The target was a DUF982 domain-containing protein from Mesorhizobium.

Target sequence: MNDKIFPRPVHLKFAPERVRVVRSAWEGLECLGDWPFGHGRRYRAALRSCRDALDGWAPPAKAMRAMIDAAREAHILQ

Starting antibody Fv: VH: QITLKESGPTLVKPTQTLTLTCTVSGFSGEIGKVHWIRQPPGKALEWLGVILWIVPPNYNAAFMSRLTITKDNSKNQVVLTMNNMDPVDTATYYCARLRVYTLIFAYWGQGTLVTVSS VL: DIQMTQSPSSLSASVGDRVTITCKASQDIDEFLAWYQQKPGKAPKLLIYDATTRATGVPDRFSGSGYGTDFTFTISSLQPEDIATYFCQQSVDLSYTFGQGTKLEIK

This is the structural model for those sequences.
């Protein structure tokens, strides 16, 4: 399975001194695995979109946008 | 291949503190994403908590007042500490890890039975 | 917390039979449901994730279906090595709630 690179990185601030940069669908899944926030609607969409991108069923840009939406839902988008 | 193994005492007296260690093998990099799950005899599995890579540990609210999960990257170990043990805490304790693609528990230790009795 | 209720609690069937186990969630969990097999004295083994997708190396006789709150796990042709307890698990909320399990025995 080949990783799928985002058109641009997504910057997440998990805590005051804990910033994570997500550059790909695989990194998105790794980040969602560490997700200490609620698994709401945007989290679920991000999980699906990252897996769809990895499987070649959707463009990486869709997964990037889904990660941005999940980060916004969790109030960690930088 | 990632493997996990629980170790620690098998008998603990009521009110004592339980300390269990999960040793992670077949993994390179910083340890994180290790969950603790227990199973009382004949009962359902109960999720206890997780130590994460970036943020503080997350605990099941029912246990958080007496539960601490820590890690030692130099030893590839994750440590569960549970205070004030009671006979109802008798269970098999597992450490487990999510598989990245599925985000479901695909890696489990063999489990260790901890009995809490006088 | 999201409660998971399994039915039946125990089941006895013959080799070759079709076996069906159900799991009901107290809230909508979309497809985020896993099925596990646990043999006595062993750790759980993941069989199905996302309600319908078999984990790597899991035989075709194991299948799952459902979406939302009602889920079904099926063994199409029971084999002797399938003696185990089977349980579901939701991964939607942070408590990772598990079903109470279904003990499967061979007649």
């Amino acid at each position: 399975m080949n990783d799928k690179i985002f058109p641009r990185p997504v910057h997440l601030k998990f805590a005051p001194e804990r910033v994570r940069v997500v550059r790909s669908a695989w990194e998105g899944l790794e980040c969602l695995g560490d997700w200490p926030f609620g698994h709401g609607r945007r989290y679920r969409a991000a999980l699906r979109s990252c897996r769809d991108a990895l499987d070649g069923w959707a463009p990486p840009a869709k997964a990037m946008r889904a990660m941005i939406d999940a980060a916004r839902e969790a109030h960690i988008l930088q | 291949q990632i493997t996990l193994k629980e170790s620690g005492p098998t008998l603990v007296k009521p009110t004592q503190t339980l300390t269990l260690t999960c040793t992670v093998s077949g993994f390179s990099g910083e340890i994180g994403k290790v969950h603790w799950i227990r199973q009382p005899p004949g009962k359902a599995l109960e999720w206890l908590g997780v130590i994460l890579w970036i943020v503080p540990p997350n605990y099941n609210a029912a246990f958080m007042s007496r539960l601490t999960i820590t890690k030692d990257n130099s030893k590839n170990q994750v440590v569960l500490t549970m205070n004030n043990m009671d006979p109802v805490d008798t269970a098999t304790y597992y450490c487990a890890r999510l598989r990245v693609y599925t985000l479901i528990f695909a890696y489990w230790g063999q489990g260790t039975l901890v009995t809490v009795s006088s | 917390d999201i409660q998971m209720t399994q039915s039946p609690s125990s089941l006895s069937a013959s080799v070759g039979d079709r076996v069906t186990i159900t799991c009901k969630a107290s809230q909508d969990i979309d497809e985020f449901l896993a099925w596990y097999q646990q043999k006595p004295g062993k750790a759980p083994k993941l069989l199905i994730y996302d309600a319908t997708t078999r984990a790597t190396g899991v035989p075709d006789r194991f299948s799952g279906s459902g979406y939302g709150t009602d889920f079904t796990f099926t063994i199409s042709s029971l084999q002797p090595e399938d003696i185990a307890t089977y349980f579901c698990q939701q991964s939607v909320d942070l408590s990772y709630t598990f079903g109470q399990g279904t003990k499967l025995e061979i007649k």

All structures and binding effects described here were predicted by computation, and none was measured.

## Mutant 1, L:F32Y

The swap L:F32Y lowered predicted affinity (H: and L: mark the binder's heavy and light chains, each numbered sequentially; target residues have no prefix). In CDR-L1, phenylalanine lay against the helical residues R44, L47 and R48. Tyrosine kept only L47 and reached R51, suggesting that the added hydroxyl displaced the ring. The starting design remained the incumbent.

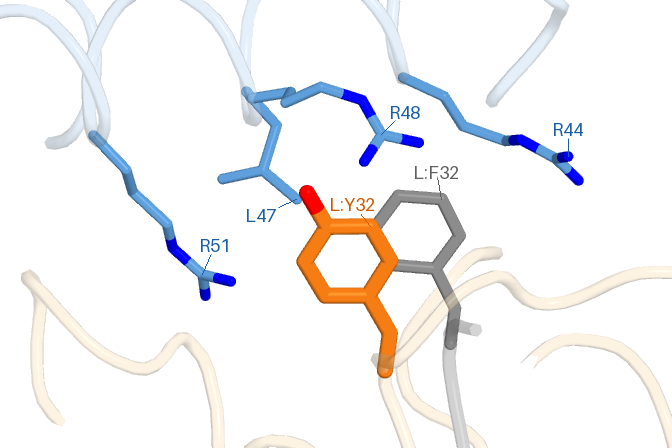
L:F32Y, with the old side chain in gray, the new in orange, and target residues R44, L47, R48 and R51 in blue. The close-ups each come from a single predicted structure, whose polar contacts are dashed; a bond that most other predictions lack is treated as absent in the text.

## Mutant 2, H:V100Y

For H:V100Y, computed binding was lower. The CDR-H3 valine nestled against W26, L29 and E30. Tyrosine lost L29, and H:W53 separated from R20. The ring was probably too bulky for this helical surface, and the swap was discarded.

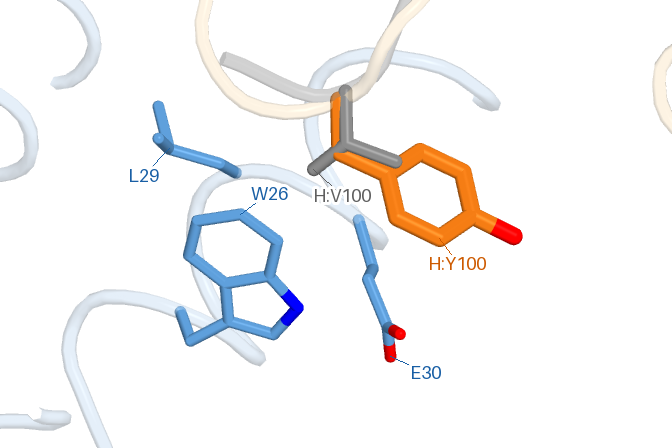
H:V100Y beside W26, L29 and E30.

## Mutant 3, L:L94I

Modelled binding after L:L94I was about the same. Leucine in CDR-L3 rested against P36, F37 and H39, whereas isoleucine only grazed them, implying that close packing there contributed little. Leucine stayed.

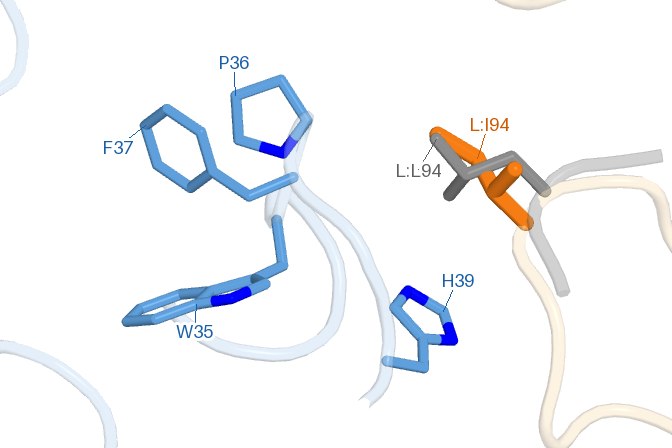
L:L94I with W35, P36, F37 and H39.

## Mutant 4, H:W53Y

H:W53Y yielded a binder expected to grip about as firmly as the incumbent. The CDR-H2 tryptophan leaned on R20, while tyrosine merely brushed D34. The contact between indole and arginine thus appeared dispensable, but the swap was not adopted.

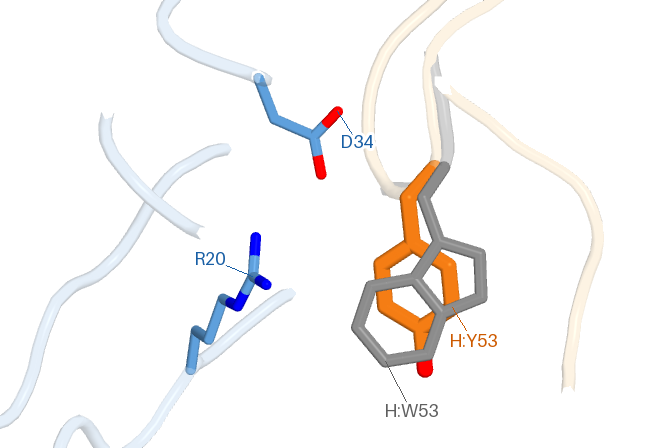
H:W53Y near R20 and D34.

## Mutant 5, H:K33Q

The H:K33Q mutant was predicted to bind about as well. The CDR-H1 lysine formed a salt bridge with D34 and a hydrogen bond to the E30 backbone, but sat near the similarly charged R20. Glutamine bonded to the G33 backbone instead. Backbone hydrogen bonds appeared from H:W53 and H:I54 to D34, while H:W53 lost R20 and H:V100 lost W26 and E30. These gains and losses may have cancelled, and lysine was retained.

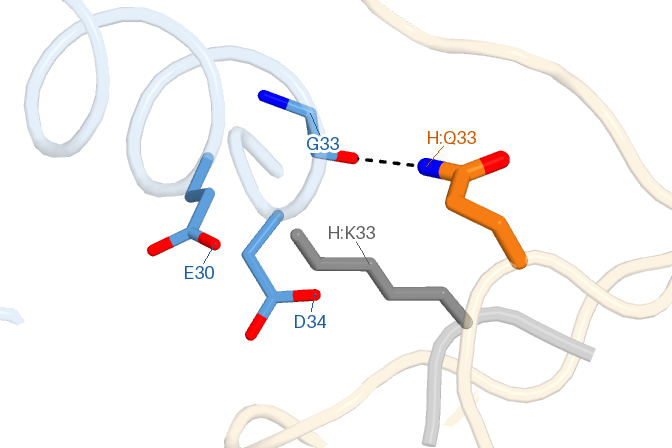
H:K33Q with E30, G33 and D34.

## Mutant 6, H:W53G and H:V100T

With H:W53G and H:V100T together, predicted affinity rose. Glycine gave up the R20 contact and only skimmed R18. Threonine, similar to valine in shape, preserved the contacts with W26, L29 and E30. Glycine may have relaxed CDR-H2, and threonine offered a hydroxyl near E30, but neither swap was tested alone. The double mutant became the incumbent.

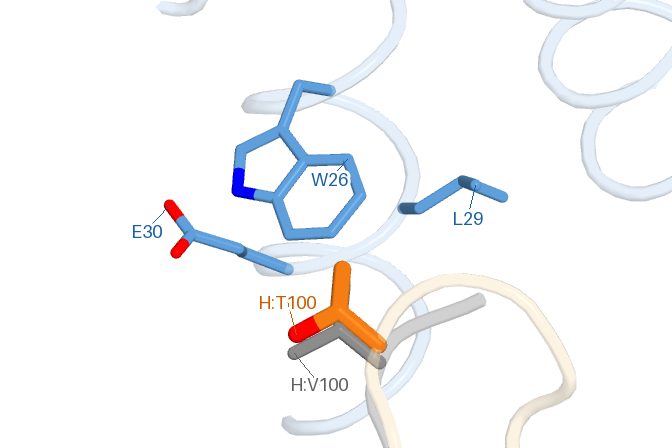
H:V100T against W26, L29 and E30.

## Mutant 7, H:T100W and L:D30Q

For H:T100W with L:D30Q, computed binding was far lower. The mutant could not be placed reliably on the target, so its contacts were unknown. Tryptophan may have crowded the site that threonine fitted, and glutamine removed the charge behind the L:D30 salt bridges to R44 and R48. Either or both could have been responsible, and neither was kept.

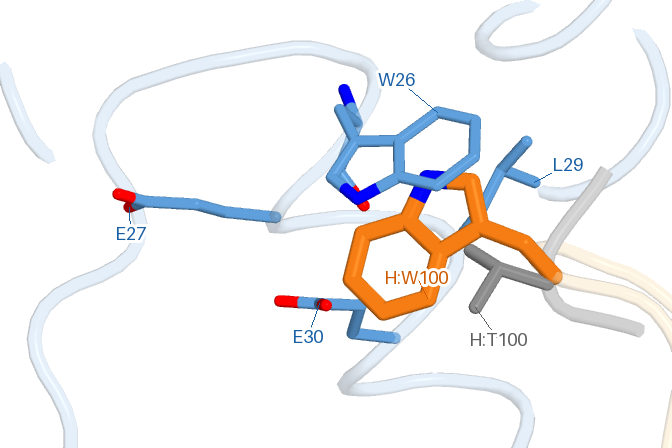
H:T100W superimposed on the earlier design's pose, with W26, E27, L29 and E30.

## Mutant 8, H:L52Y

Modelled binding after H:L52Y was stronger. Leucine in CDR-H2 touched D34 and P36, and tyrosine added W35, probably because its broad ring covered more of this loop. Nearby, H:K33 and H:G53 gained backbone hydrogen bonds with D34. H:K33 also met G33 and moved away from R20, though it lost its D34 salt bridge. The swap was carried forward.

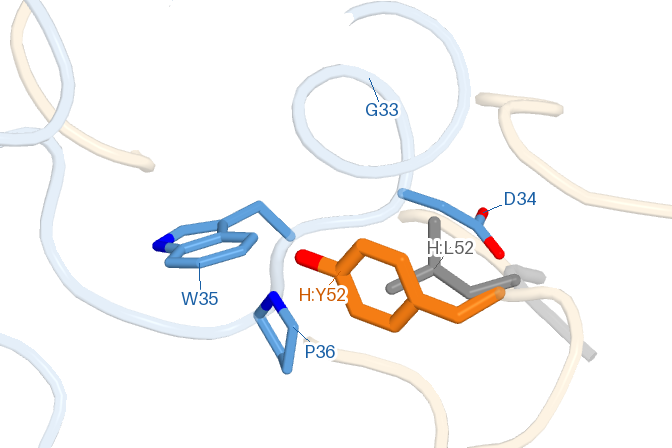
H:L52Y alongside G33, D34, W35 and P36.

## Mutant 9, L:V92F

L:V92F gave a binder expected to hold the target more firmly than the incumbent. Both side chains at this CDR-L3 position lay against R44, so the contacts alone did not explain the gain. An aromatic face may have covered the arginine more fully. This mutant became the incumbent.

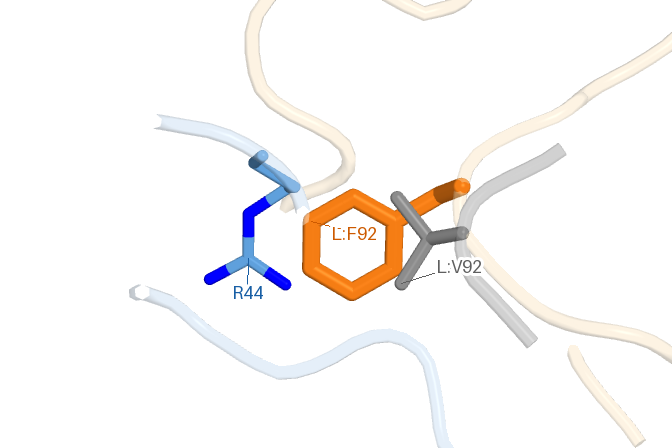
L:V92F next to R44.

## Mutant 10, H:K33T

The H:K33T mutant bound about as well in the prediction. By now, lysine formed a salt bridge with E30 and contacted G33 and D34. Threonine made just a hydrogen bond to D34, while H:L98 lost G33 and H:T100 lost its hydrogen bond to E30. The new bond may have compensated, and the incumbent stood.

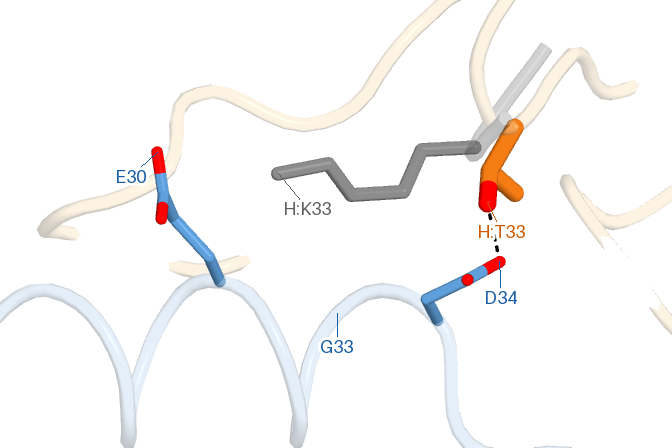
H:K33T near E30, G33 and D34.

## Mutant 11, L:L94S

With L:L94S, predicted affinity held steady. Leucine in the incumbent contacted only H39, as did serine. L:F92 gained a backbone hydrogen bond with R44, while the L:D30 salt bridge to R44 and the H:T100 bond to E30 disappeared. Hydrophobic bulk seemed unnecessary here, although leucine was kept.

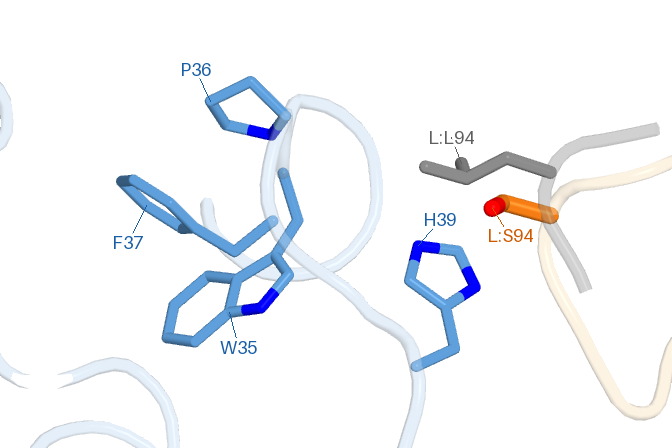
L:L94S beside W35, P36, F37 and H39.

## Mutant 12, L:D93S

For L:D93S, computed binding was essentially unchanged. Aspartate and serine both made only glancing contact with H39, and L:L94 lost its contact with that histidine. The charge at this CDR-L3 position apparently mattered little, and the swap was set aside.

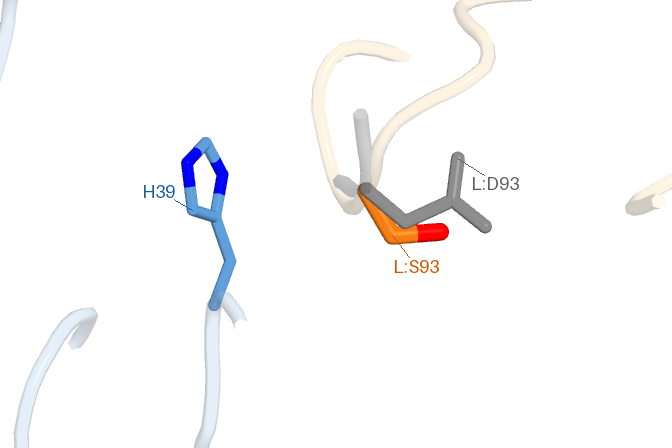
L:D93S near H39.

## Mutant 13, H:Y52M

Modelled binding after H:Y52M was weaker. Methionine reached D34 and P36 but, like the original leucine, missed W35. H:K33 lost its G33 contact and backbone bond with D34 and again approached R20, while H:T100 lost its bond to E30. A flexible side chain seemed unable to organize this region as the ring did, so tyrosine stayed.

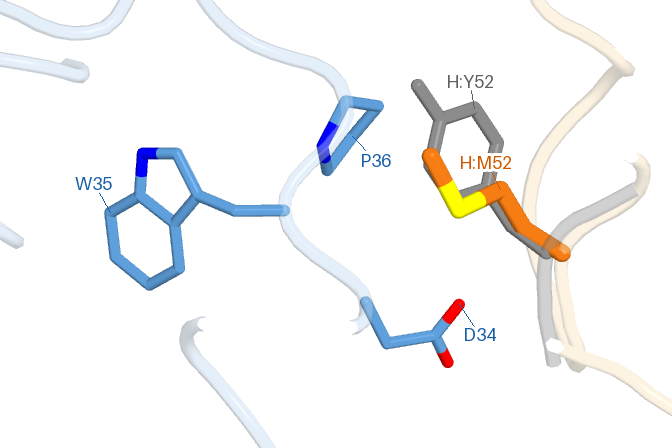
H:Y52M with D34, W35 and P36.

## Mutant 14, H:I31S

H:I31S produced a binder predicted to grip about as firmly as the incumbent. Neither residue at this CDR-H1 position engaged the target consistently. H:K33 and H:T100 changed just as they had with H:Y52M, hinting that the earlier penalty came from losing the ring itself. Isoleucine was retained.

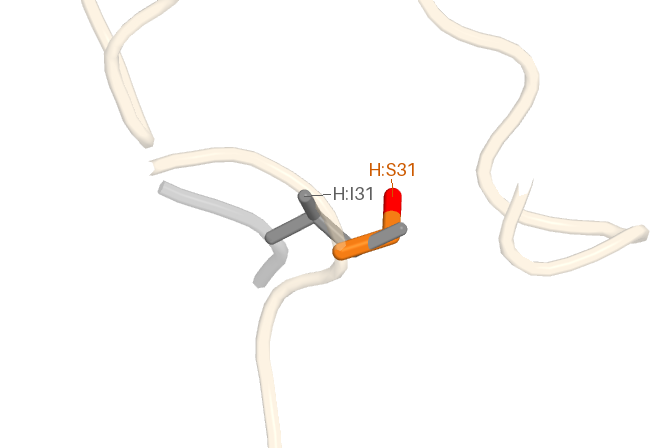
H:I31S, with no target residue close enough to be drawn.

## Mutant 15, L:D93T

The L:D93T mutant was computed to bind about as well. Threonine, like aspartate, scarcely reached H39. H:Y101 gained a backbone hydrogen bond with R51 without evident benefit, and the incumbent was unchanged.

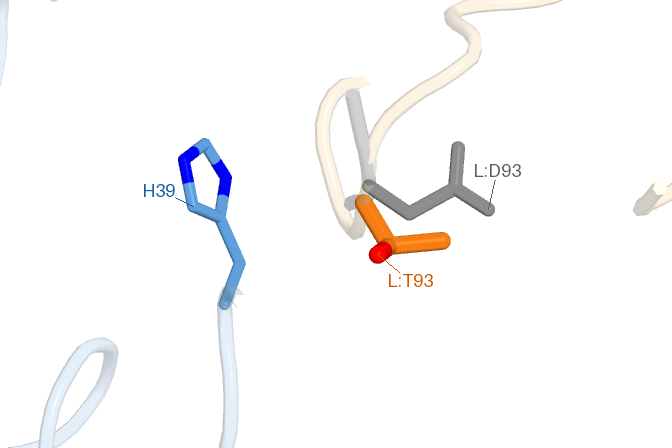
L:D93T beside H39.

## Final design and target preferences

The best design carried H:L52Y, H:W53G, H:V100T and L:V92F. It was predicted to bind far better than the start, with a confidently modelled interface.

Final sequence: VH: QITLKESGPTLVKPTQTLTLTCTVSGFSGEIGKVHWIRQPPGKALEWLGVIYGIVPPNYNAAFMSRLTITKDNSKNQVVLTMNNMDPVDTATYYCARLRTYTLIFAYWGQGTLVTVSS VL: DIQMTQSPSSLSASVGDRVTITCKASQDIDEFLAWYQQKPGKAPKLLIYDATTRATGVPDRFSGSGYGTDFTFTISSLQPEDIATYFCQQSFDLSYTFGQGTKLEIK

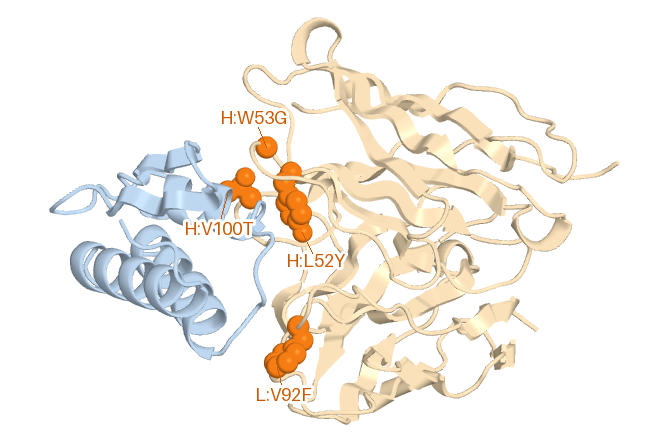
The final complex, with the target in pale blue, the binder in pale orange, and side chains that differ from the start as orange spheres.

The predictions favored aromatic rings at three sites: H:Y52 over D34, W35 and P36, L:F92 against R44, and L:F32 across R44, L47 and R48. Beside W26, L29 and E30 they favored a small, branched residue, with H:T100 improving the design in combination with H:G53.

Acidic L:D30, L:E31 and L:D50 complemented the basic patch of R44, R48 and R51. H:I54 and H:V55 supplied hydrophobic contact around F14, as did H:L103 at L32 and L47, while H:Y101 hydrogen-bonded to D55. None of these was varied alone, so their roles were inferred from the modelled contacts.

The swaps tried at H:I31, H:K33, L:D93 and L:L94 made little difference. The predictions argued against large aromatics in place of H:T100, an added hydroxyl on L:F32, and leucine or methionine in place of H:Y52. Neutralizing L:D30 remained a possible but unproven liability.